User: Which surface of Shufflon protein C does this minibinder cover?
Target sequence: MKKRTISESGTDICQSGIWVSTATRFTTQVYNIGQNVNDQNIGVHAYCSWTYLFGAPLGGTQKVYSDANNVWRVTNLPYNGYQTGATVSVTCLNLPGAGI
Starting binder sequence: SQQERVIIRMILFSMMQLLQEMGEDGRDMIRRLQEQGDDNVSLRELRRLFREFVQRSRRYRDNPEFAKRVAFMKFLLRLLS

Structure prediction before any mutation:
Amino acid sequence: MKKRTISESGTDICQSGIWVSTATRFTTQVYNIGQNVNDQNIGVHAYCSWTYLFGAPLGGTQKVYSDANNVWRVTNLPYNGYQTGATVSVTCLNLPGAGI
Amino acid sequence: SQQERVIIRMILFSMMQLLQEMGEDGRDMIRRLQEQGDDNVSLRELRRLFREFVQRSRRYRDNPEFAKRVAFMKFLLRLLS
Repeated sequence: MKKRTISESGTDICQSGIWVSTATRFTTQVYNIGQNVNDQNIGVHAYCSWTYLFGAPLGGTQKVYSDANNVWRVTNLPYNGYQTGATVSVTCLNLPGAGI
Repeated sequence: SQQERVIIRMILFSMMQLLQEMGEDGRDMIRRLQEQGDDNVSLRELRRLFREFVQRSRRYRDNPEFAKRVAFMKFLLRLLS
């Protein structure tokens, strides 16, 4: 696991010319998230985002977020218990050239 | 391409999450994004939506977590160009 410069520097992927030289190579990983999930750790990534939300309406609590160490967590909680049938996916992006 | 579609969806859902965190300030735009759907958004439309999002979210620009996510959406937009 490499240095997590992205969260500390905010907008920067990597300050050194190394990442710029290796340009835009990235990998993605998809996590299928079940119902009633609160703060599930999905690992270290450069960025994570929802990329699929099907079934239940966007009315409950759906969050994906990170800490200062680029550890990402996911929450998918029902709106008043009515999240039955929701299919939810999070896609995370890694930047191997930047060590993350 | 399929990878391009994934990046577009990442940007759309990132905007929706931030709009939800904005409460009332984000409700109108969330409703319009939900009505439009996510399967038909072109890159041109995505750029238009992102510009509108930036305008609507201007008062949150000094929030560090908000700024980080916005900067990453800008990064993702560059991957598409």

Advisor: It lies across a face made mostly of strands. The binder's first helix meets the target around Tyr47, Ser49, Thr51 and Lys63, while its fourth reaches Tyr47 and the loop residues Phe26 and Leu95. Every structure here is computed, and every binding outcome is inferred from those models rather than measured.

User: What happens with Ser14Gln and Phe75Tyr in the binder?

Advisor: Ser14 hydrogen-bonds to the target's Tyr47 and Ser49, and Phe75 rests against its Leu95. This mutant is predicted to bind far worse, so the starting design remains the current lead. The model cannot place it reliably, leaving no contacts to interpret. Glutamine may be too long for the serine's space, but either change could be responsible.

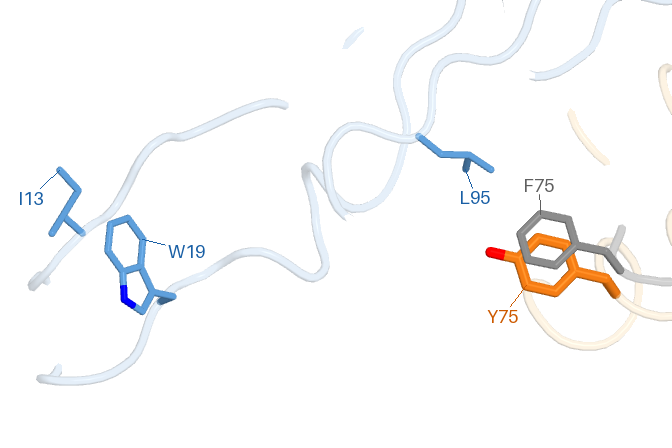
Phe75Tyr near the target's Ile13, Trp19 and Leu95, with the old side chain gray, the new one orange and target residues blue. Dashes in these pictures mark polar contacts in a single prediction; some don't hold up in repeat predictions, and the text doesn't count them.

User: And Phe72Tyr with Leu76Val?

Advisor: Both original residues lean on the target's Tyr47, and Phe72 also meets Ala46. Predicted affinity decreases, and neither change is kept. Tyr72 touches the target's Tyr47 and Trp72 and hydrogen-bonds to Asn70, while Val76 still reaches Tyr47. The binder's Phe13 loses the target's Tyr52. Shortening the leucine may loosen the fit, though the pair cannot be separated.

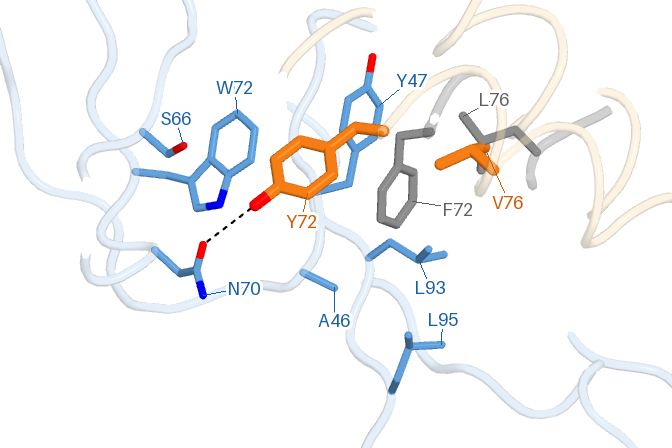
Phe72Tyr and Leu76Val near the target's Ala46, Tyr47, Asn70 and Trp72.

User: What about Phe13Gly with Arg69His?

Advisor: Phe13 spreads over the target's Trp50, Thr51, Tyr52 and Leu53, and Arg69 hydrogen-bonds to the backbone of its Val64. The mutant is superior by the score and becomes the current lead. The binder shifts, with Gly13 just grazing the target's Ser49 and Trp50. His69 hydrogen-bonds to Tyr47 and nestles against it and Trp72, and the binder's Ser14 gains a backbone hydrogen bond to Ser49. Removing a ring may let the helix settle closer, or histidine may suit those aromatic neighbors.

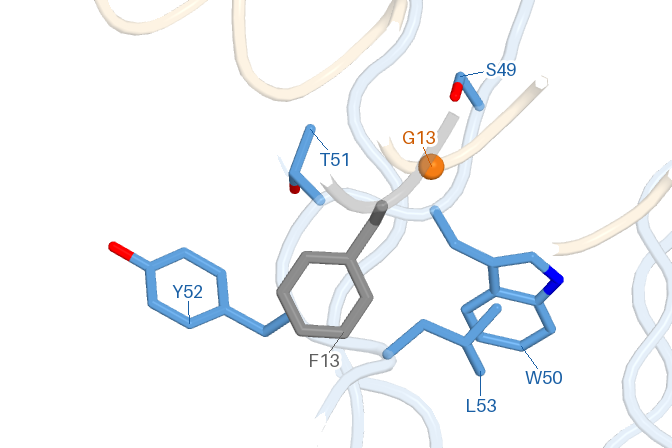
Phe13Gly beside the target's Ser49, Trp50, Thr51, Tyr52 and Leu53.

User: What does Gln20Arg do?

Advisor: Gln20 only brushes the target's Gln62. Predicted affinity is essentially unchanged, and the lead stands. Arg20 hydrogen-bonds to Gln62, and the binder's Gln17 picks up the target's Trp50. A bond at the rim probably adds little because water competes for both partners.

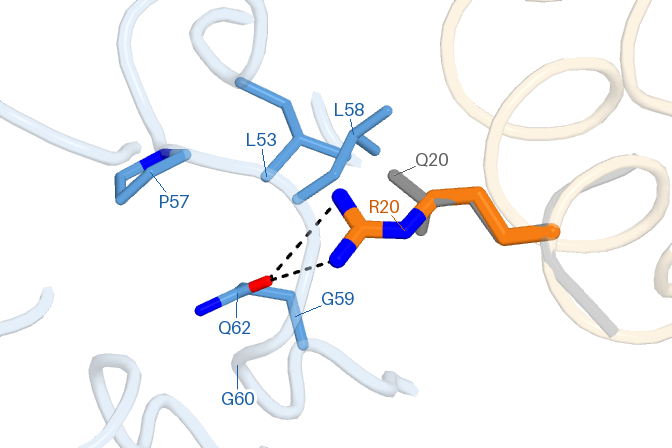
Gln20Arg near the target's Leu53, Leu58 and Gln62.

User: Suppose Gln20Arg comes with Ser14Ala?

Advisor: Gln20 starts with that same faint contact, while Ser14 hydrogen-bonds to the target's Tyr47 and Ser49. The mutant is level with the lead by the score and is set aside. Arg20 again reaches Gln62, and Ala14 keeps only the backbone bond to Ser49. Since the arginine alone is neutral, the serine's hydroxyl appears dispensable.

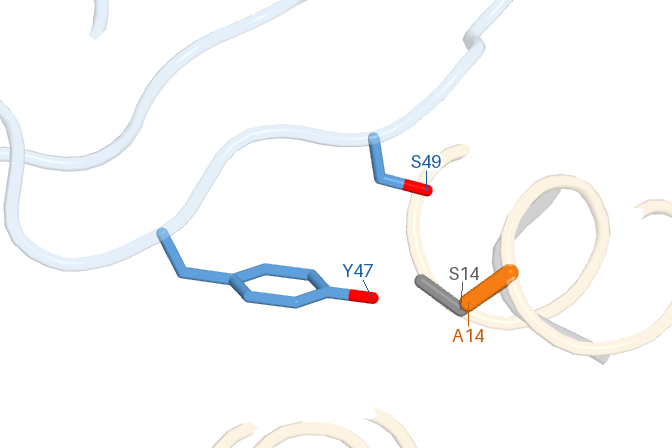
Ser14Ala beside the target's Tyr47 and Ser49.

User: How does Ile7Val fare?

Advisor: Ile7 sits against the target's Phe26. The mutant is predicted to bind about equally well, so isoleucine stays. Valine still meets the ring, suggesting that a slightly smaller aliphatic group is enough.

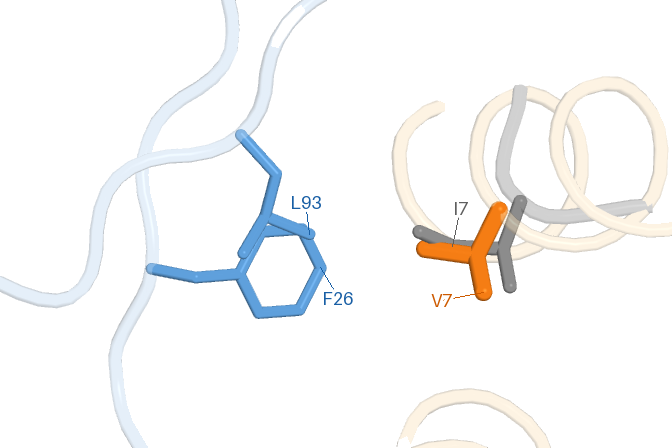
Ile7Val near the target's Phe26 and Leu93.

User: And its neighbor, Val6Tyr?

Advisor: Val6 lightly touches the target's Thr28, Thr51 and Thr91. Here predicted affinity decreases, and the lead keeps valine. Tyr6 reaches the target's Val30, but the binder's Leu76 comes away from Tyr47. Accommodating the ring may disturb the fit of the other helix.

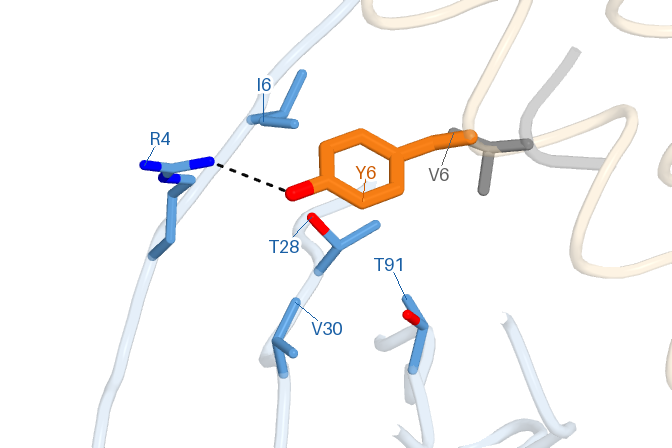
Val6Tyr near the target's Thr28, Val30 and Thr91.

User: What comes of Ser14Glu with Arg78Ser?

Advisor: Ser14 bonds to the target's Tyr47 and Ser49, whereas Arg78 has no lasting contact. The mutant is far inferior by the score and is dropped. No dependable binding arrangement emerges. As with glutamine, a long side chain at 14 may not fit, and burying a charge would add a cost, though an indirect effect of Arg78Ser remains possible.

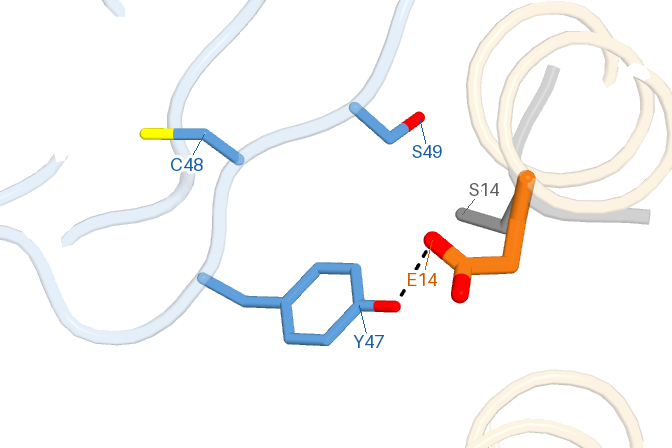
Ser14Glu beside the target's Tyr47, Cys48 and Ser49.

User: What about Gln17Glu and Glu65Asp?

Advisor: Gln17 lies along the target's Lys63 and hydrogen-bonds to Trp50 and the Val64 backbone. Glu65 skims the target's Lys63 and Tyr65. The pair is predicted to bind worse, leaving the lead in place. In a shifted pose, Glu17 retains only the Val64 bond and Asp65 loses contact, although the binder's Val6 gains the target's Thr28. Glutamine's amide can both donate and accept hydrogen bonds, which may suit this spot better than a carboxylate.

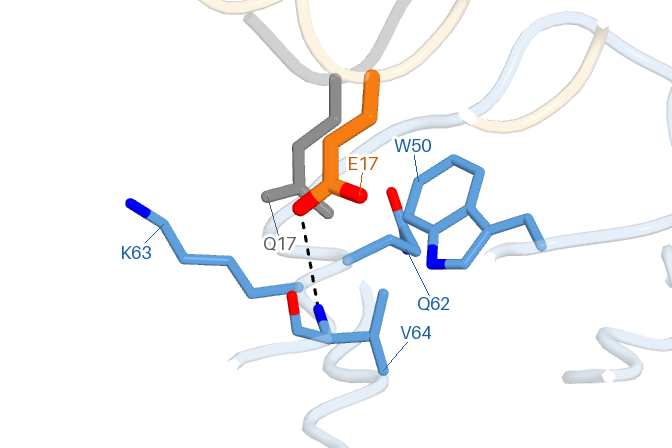
Gln17Glu among the target's Trp50, Gln62, Lys63 and Val64.

User: What is the effect of Leu76Phe?

Advisor: Leu76 touches the target's Tyr47 and Leu93. By the score the mutant is inferior, so leucine stays. Phe76 trades Tyr47 for Phe26. Despite new contacts elsewhere, the binder's Phe75 loses the target's Leu95, and its Leu79 loses Phe26. The ring seems to displace its neighbors from this hydrophobic patch.

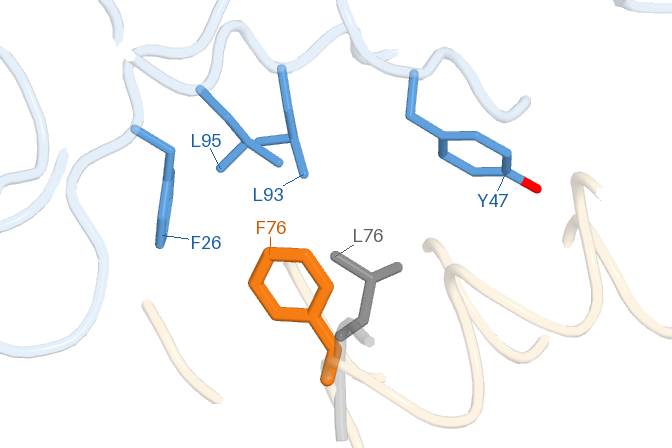
Leu76Phe among the target's Phe26, Tyr47, Leu93 and Leu95.

User: And Ile7Pro with Ser14Gly?

Advisor: Ile7 contacts the target's Phe26, and Ser14 bonds to its Tyr47 and Ser49. Predicted affinity decreases, and both changes are discarded. The binder's Pro7 and Gln3 are now out of touch with Phe26, while Gly14 keeps only the backbone bond to Ser49. Proline plausibly distorts the helix, and glycine may loosen it further.

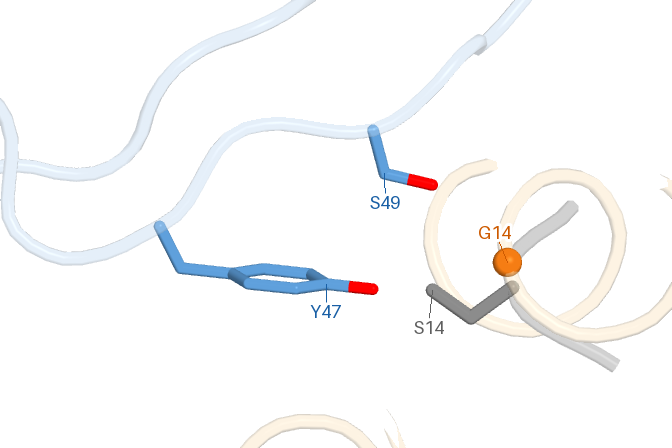
Ser14Gly beside the target's Tyr47 and Ser49.

User: What does Phe72Gly do?

Advisor: Phe72 rests on the target's Ala46 and Tyr47. Predicted affinity increases, making this mutant the current lead. Gly72 hardly reaches Tyr47, but the binder's Lys68 now meets the target's Trp72, His69 bonds to the Val64 backbone, and Leu79 touches Leu93. The ring probably held the fourth helix away, a reading that also fits the earlier tyrosine result.

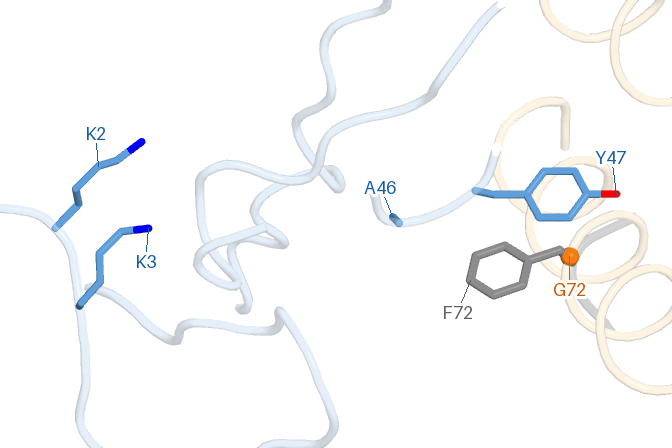
Phe72Gly near the target's Ala46 and Tyr47.

User: How about Ile7Phe with Met10Leu?

Advisor: Ile7 meets the target's Phe26. Met10 lies against its Ser49, Thr51, Thr91 and Cys92, with a backbone bond to Ser49. The mutant is predicted to bind worse and is not kept. Phe7 adds Leu93, Leu10 loses Cys92, and the pose moves, costing the binder's Lys68, His69 and Phe75 their packing against the target's Trp72, Tyr47 and Leu93, respectively. Either the larger ring or the branched leucine could be unseating the fourth helix.

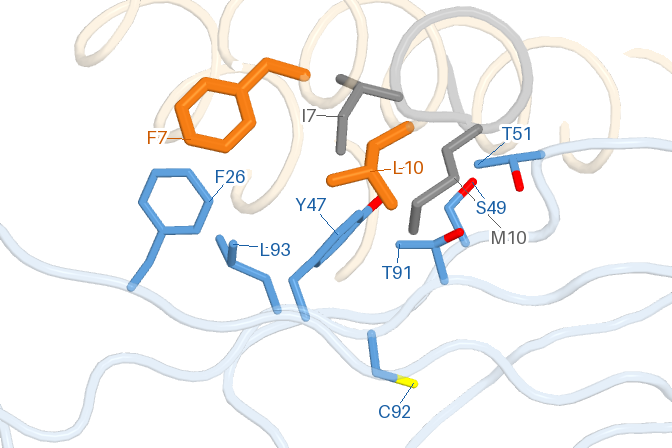
Met10Leu and Ile7Phe near the target's Phe26, Ser49, Thr51, Thr91, Cys92 and Leu93.

User: And Ile7Val together with Leu33Val?

Advisor: Ile7 touches the target's Phe26, while Leu33, in the second helix, makes no regular contact. Predicted affinity holds steady, as does the lead. Val7 keeps Phe26 and Val33 stays clear of the target. The binder's Met10 gains Tyr47 as its Leu76 loses Leu93, perhaps an even trade.

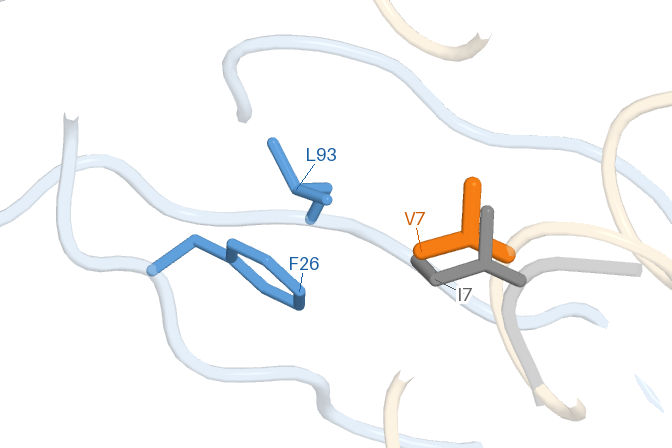
Ile7Val with the target's Phe26 and Leu93.

User: What happens with Met10Tyr and Glu65Tyr?

Advisor: Met10 occupies its site by the target's Ser49, Thr51, Thr91 and Cys92, and Glu65 forms a salt bridge with Lys63. This pair is predicted to bind much worse, so the lead stands. Tyr10 hydrogen-bonds to the target's backbone at Tyr47, Thr91 and Leu93, and the binder's Tyr65 meets the target's Tyr65. However, the pose shifts: the binder's Gln17 leaves Lys63, which now pairs with Glu21, and Leu79 leaves Leu93. A rigid ring at 10 may force this rearrangement, though neither change is isolated.

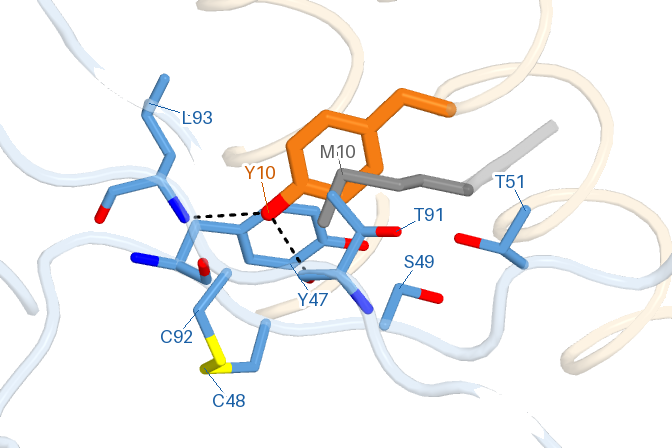
Met10Tyr among the target's Tyr47, Ser49, Thr91, Cys92 and Leu93.

User: What about Ile7Leu with Ser14Ala?

Advisor: Ile7 lies against the target's Phe26, and Ser14 hydrogen-bonds to its Tyr47. The mutant is predicted to bind better and takes over as the current lead. Leu7 keeps Phe26, while Ala14 lightly meets Tyr47 and Ser49. The binder's Met10 gains Tyr47, and His69 loses the target's Trp72. These small differences do not clearly explain the gain. Both new residues favor helices, which may help, but neither can be credited alone.

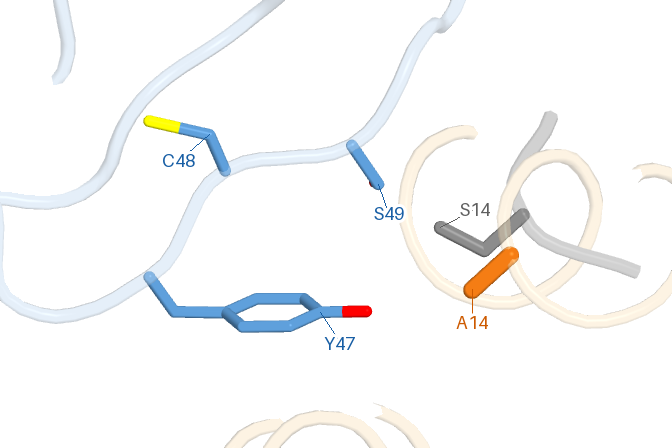
Ser14Ala beside the target's Tyr47, Cys48 and Ser49.

User: How does Gln17Asn compare?

Advisor: Gln17 runs along the target's Lys63 and bonds to its Val64 backbone. Predicted affinity decreases, so glutamine stays. The pose shifts, and Asn17 touches the target's Trp50 and Leu53 and bonds to the Gln62 backbone instead. Although contacts form elsewhere, the binder's Met16 loses Trp50 and Lys68 loses its bond to Asn70. The shorter amide probably cannot reach the original partners.

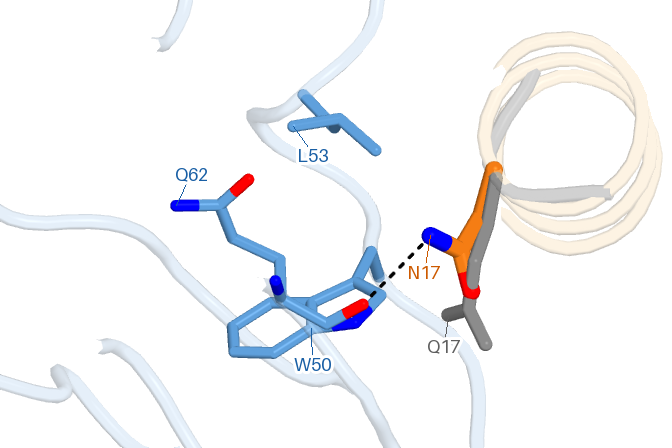
Gln17Asn near the target's Trp50, Leu53 and Gln62, with the old binder laid onto the new pose.

User: And Arg9Asn with Gln17Trp?

Advisor: Arg9 leans on the target's Thr51, and Gln17 engages its Lys63 and Val64. The mutant is inferior to the lead by the score and is left behind. Asn9 scarcely reaches Thr51. Trp17 lies against the target's Trp50 and Gln62, bonding to the latter's backbone, and the binder's Met16 and Lys68 suffer the same losses as before. Every replacement at 17 gives up the Lys63 contact, which may matter, though Arg9Asn could contribute here.

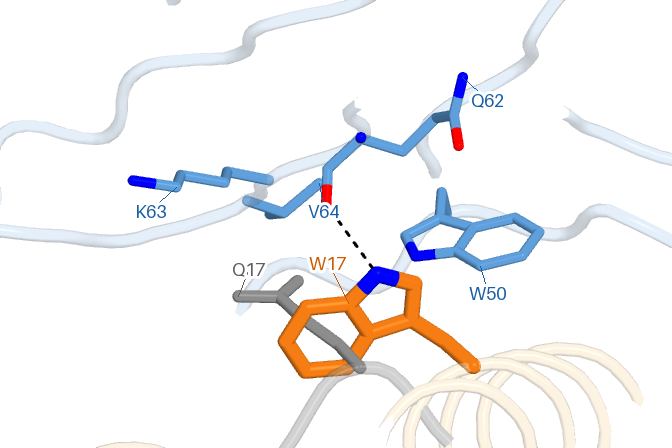
Gln17Trp among the target's Trp50, Gln62, Lys63 and Val64.

User: Which design is best overall?

Advisor: It is the lead carrying Ile7Leu, Phe13Gly, Ser14Ala, Arg69His and Phe72Gly. It is predicted to bind far better than the start, and its interface is modelled with confidence.
Final binder sequence: SQQERVLIRMILGAMMQLLQEMGEDGRDMIRRLQEQGDDNVSLRELRRLFREFVQRSRRYRDNPEFAKHVAGMKFLLRLLS

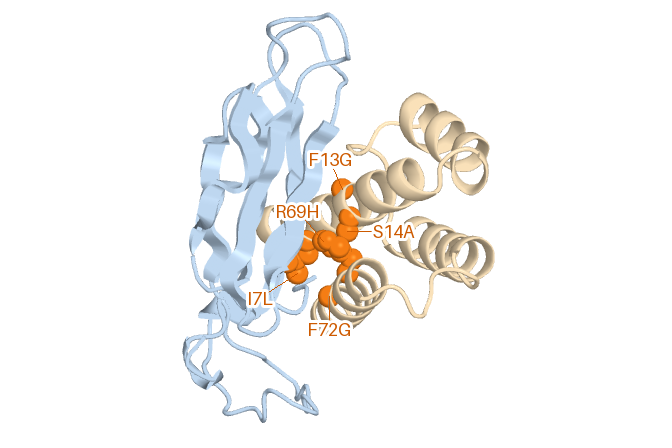
The final complex, with the target pale blue, the binder pale orange and side chains that differ from the start as orange spheres.

User: So what does this target want from a binder?

Advisor: The predictions favor two closely seated helices. On the first, they favor an aliphatic residue at 7 against the target's Phe26, flexible methionine at 10 among Tyr47, Thr51, Thr91 and Cys92, and glutamine at 17 reaching Lys63 and the Val64 backbone. The binder's Met16 covers the target's Trp50, and Glu21 pairs with Lys63.

On the fourth helix, the binder's His69 bonds to the target's Tyr47 and Val64, and Lys68 to Ser66 and Asn70. Its Phe75, Leu76 and Leu79 supply hydrophobic cover around the target's Leu93, with leucine preferred at 76.

Small residues are favored at binder positions 13, 14 and 72, most clearly at 72, where the change is isolated. The predictions argue against the rings tried at 6 and 76 and against shortening Gln17. From paired changes, they also discourage long side chains at 14, proline at 7 and rings at 7 or 10. Above all, they warn against gaining a local contact at the expense of how both helices sit.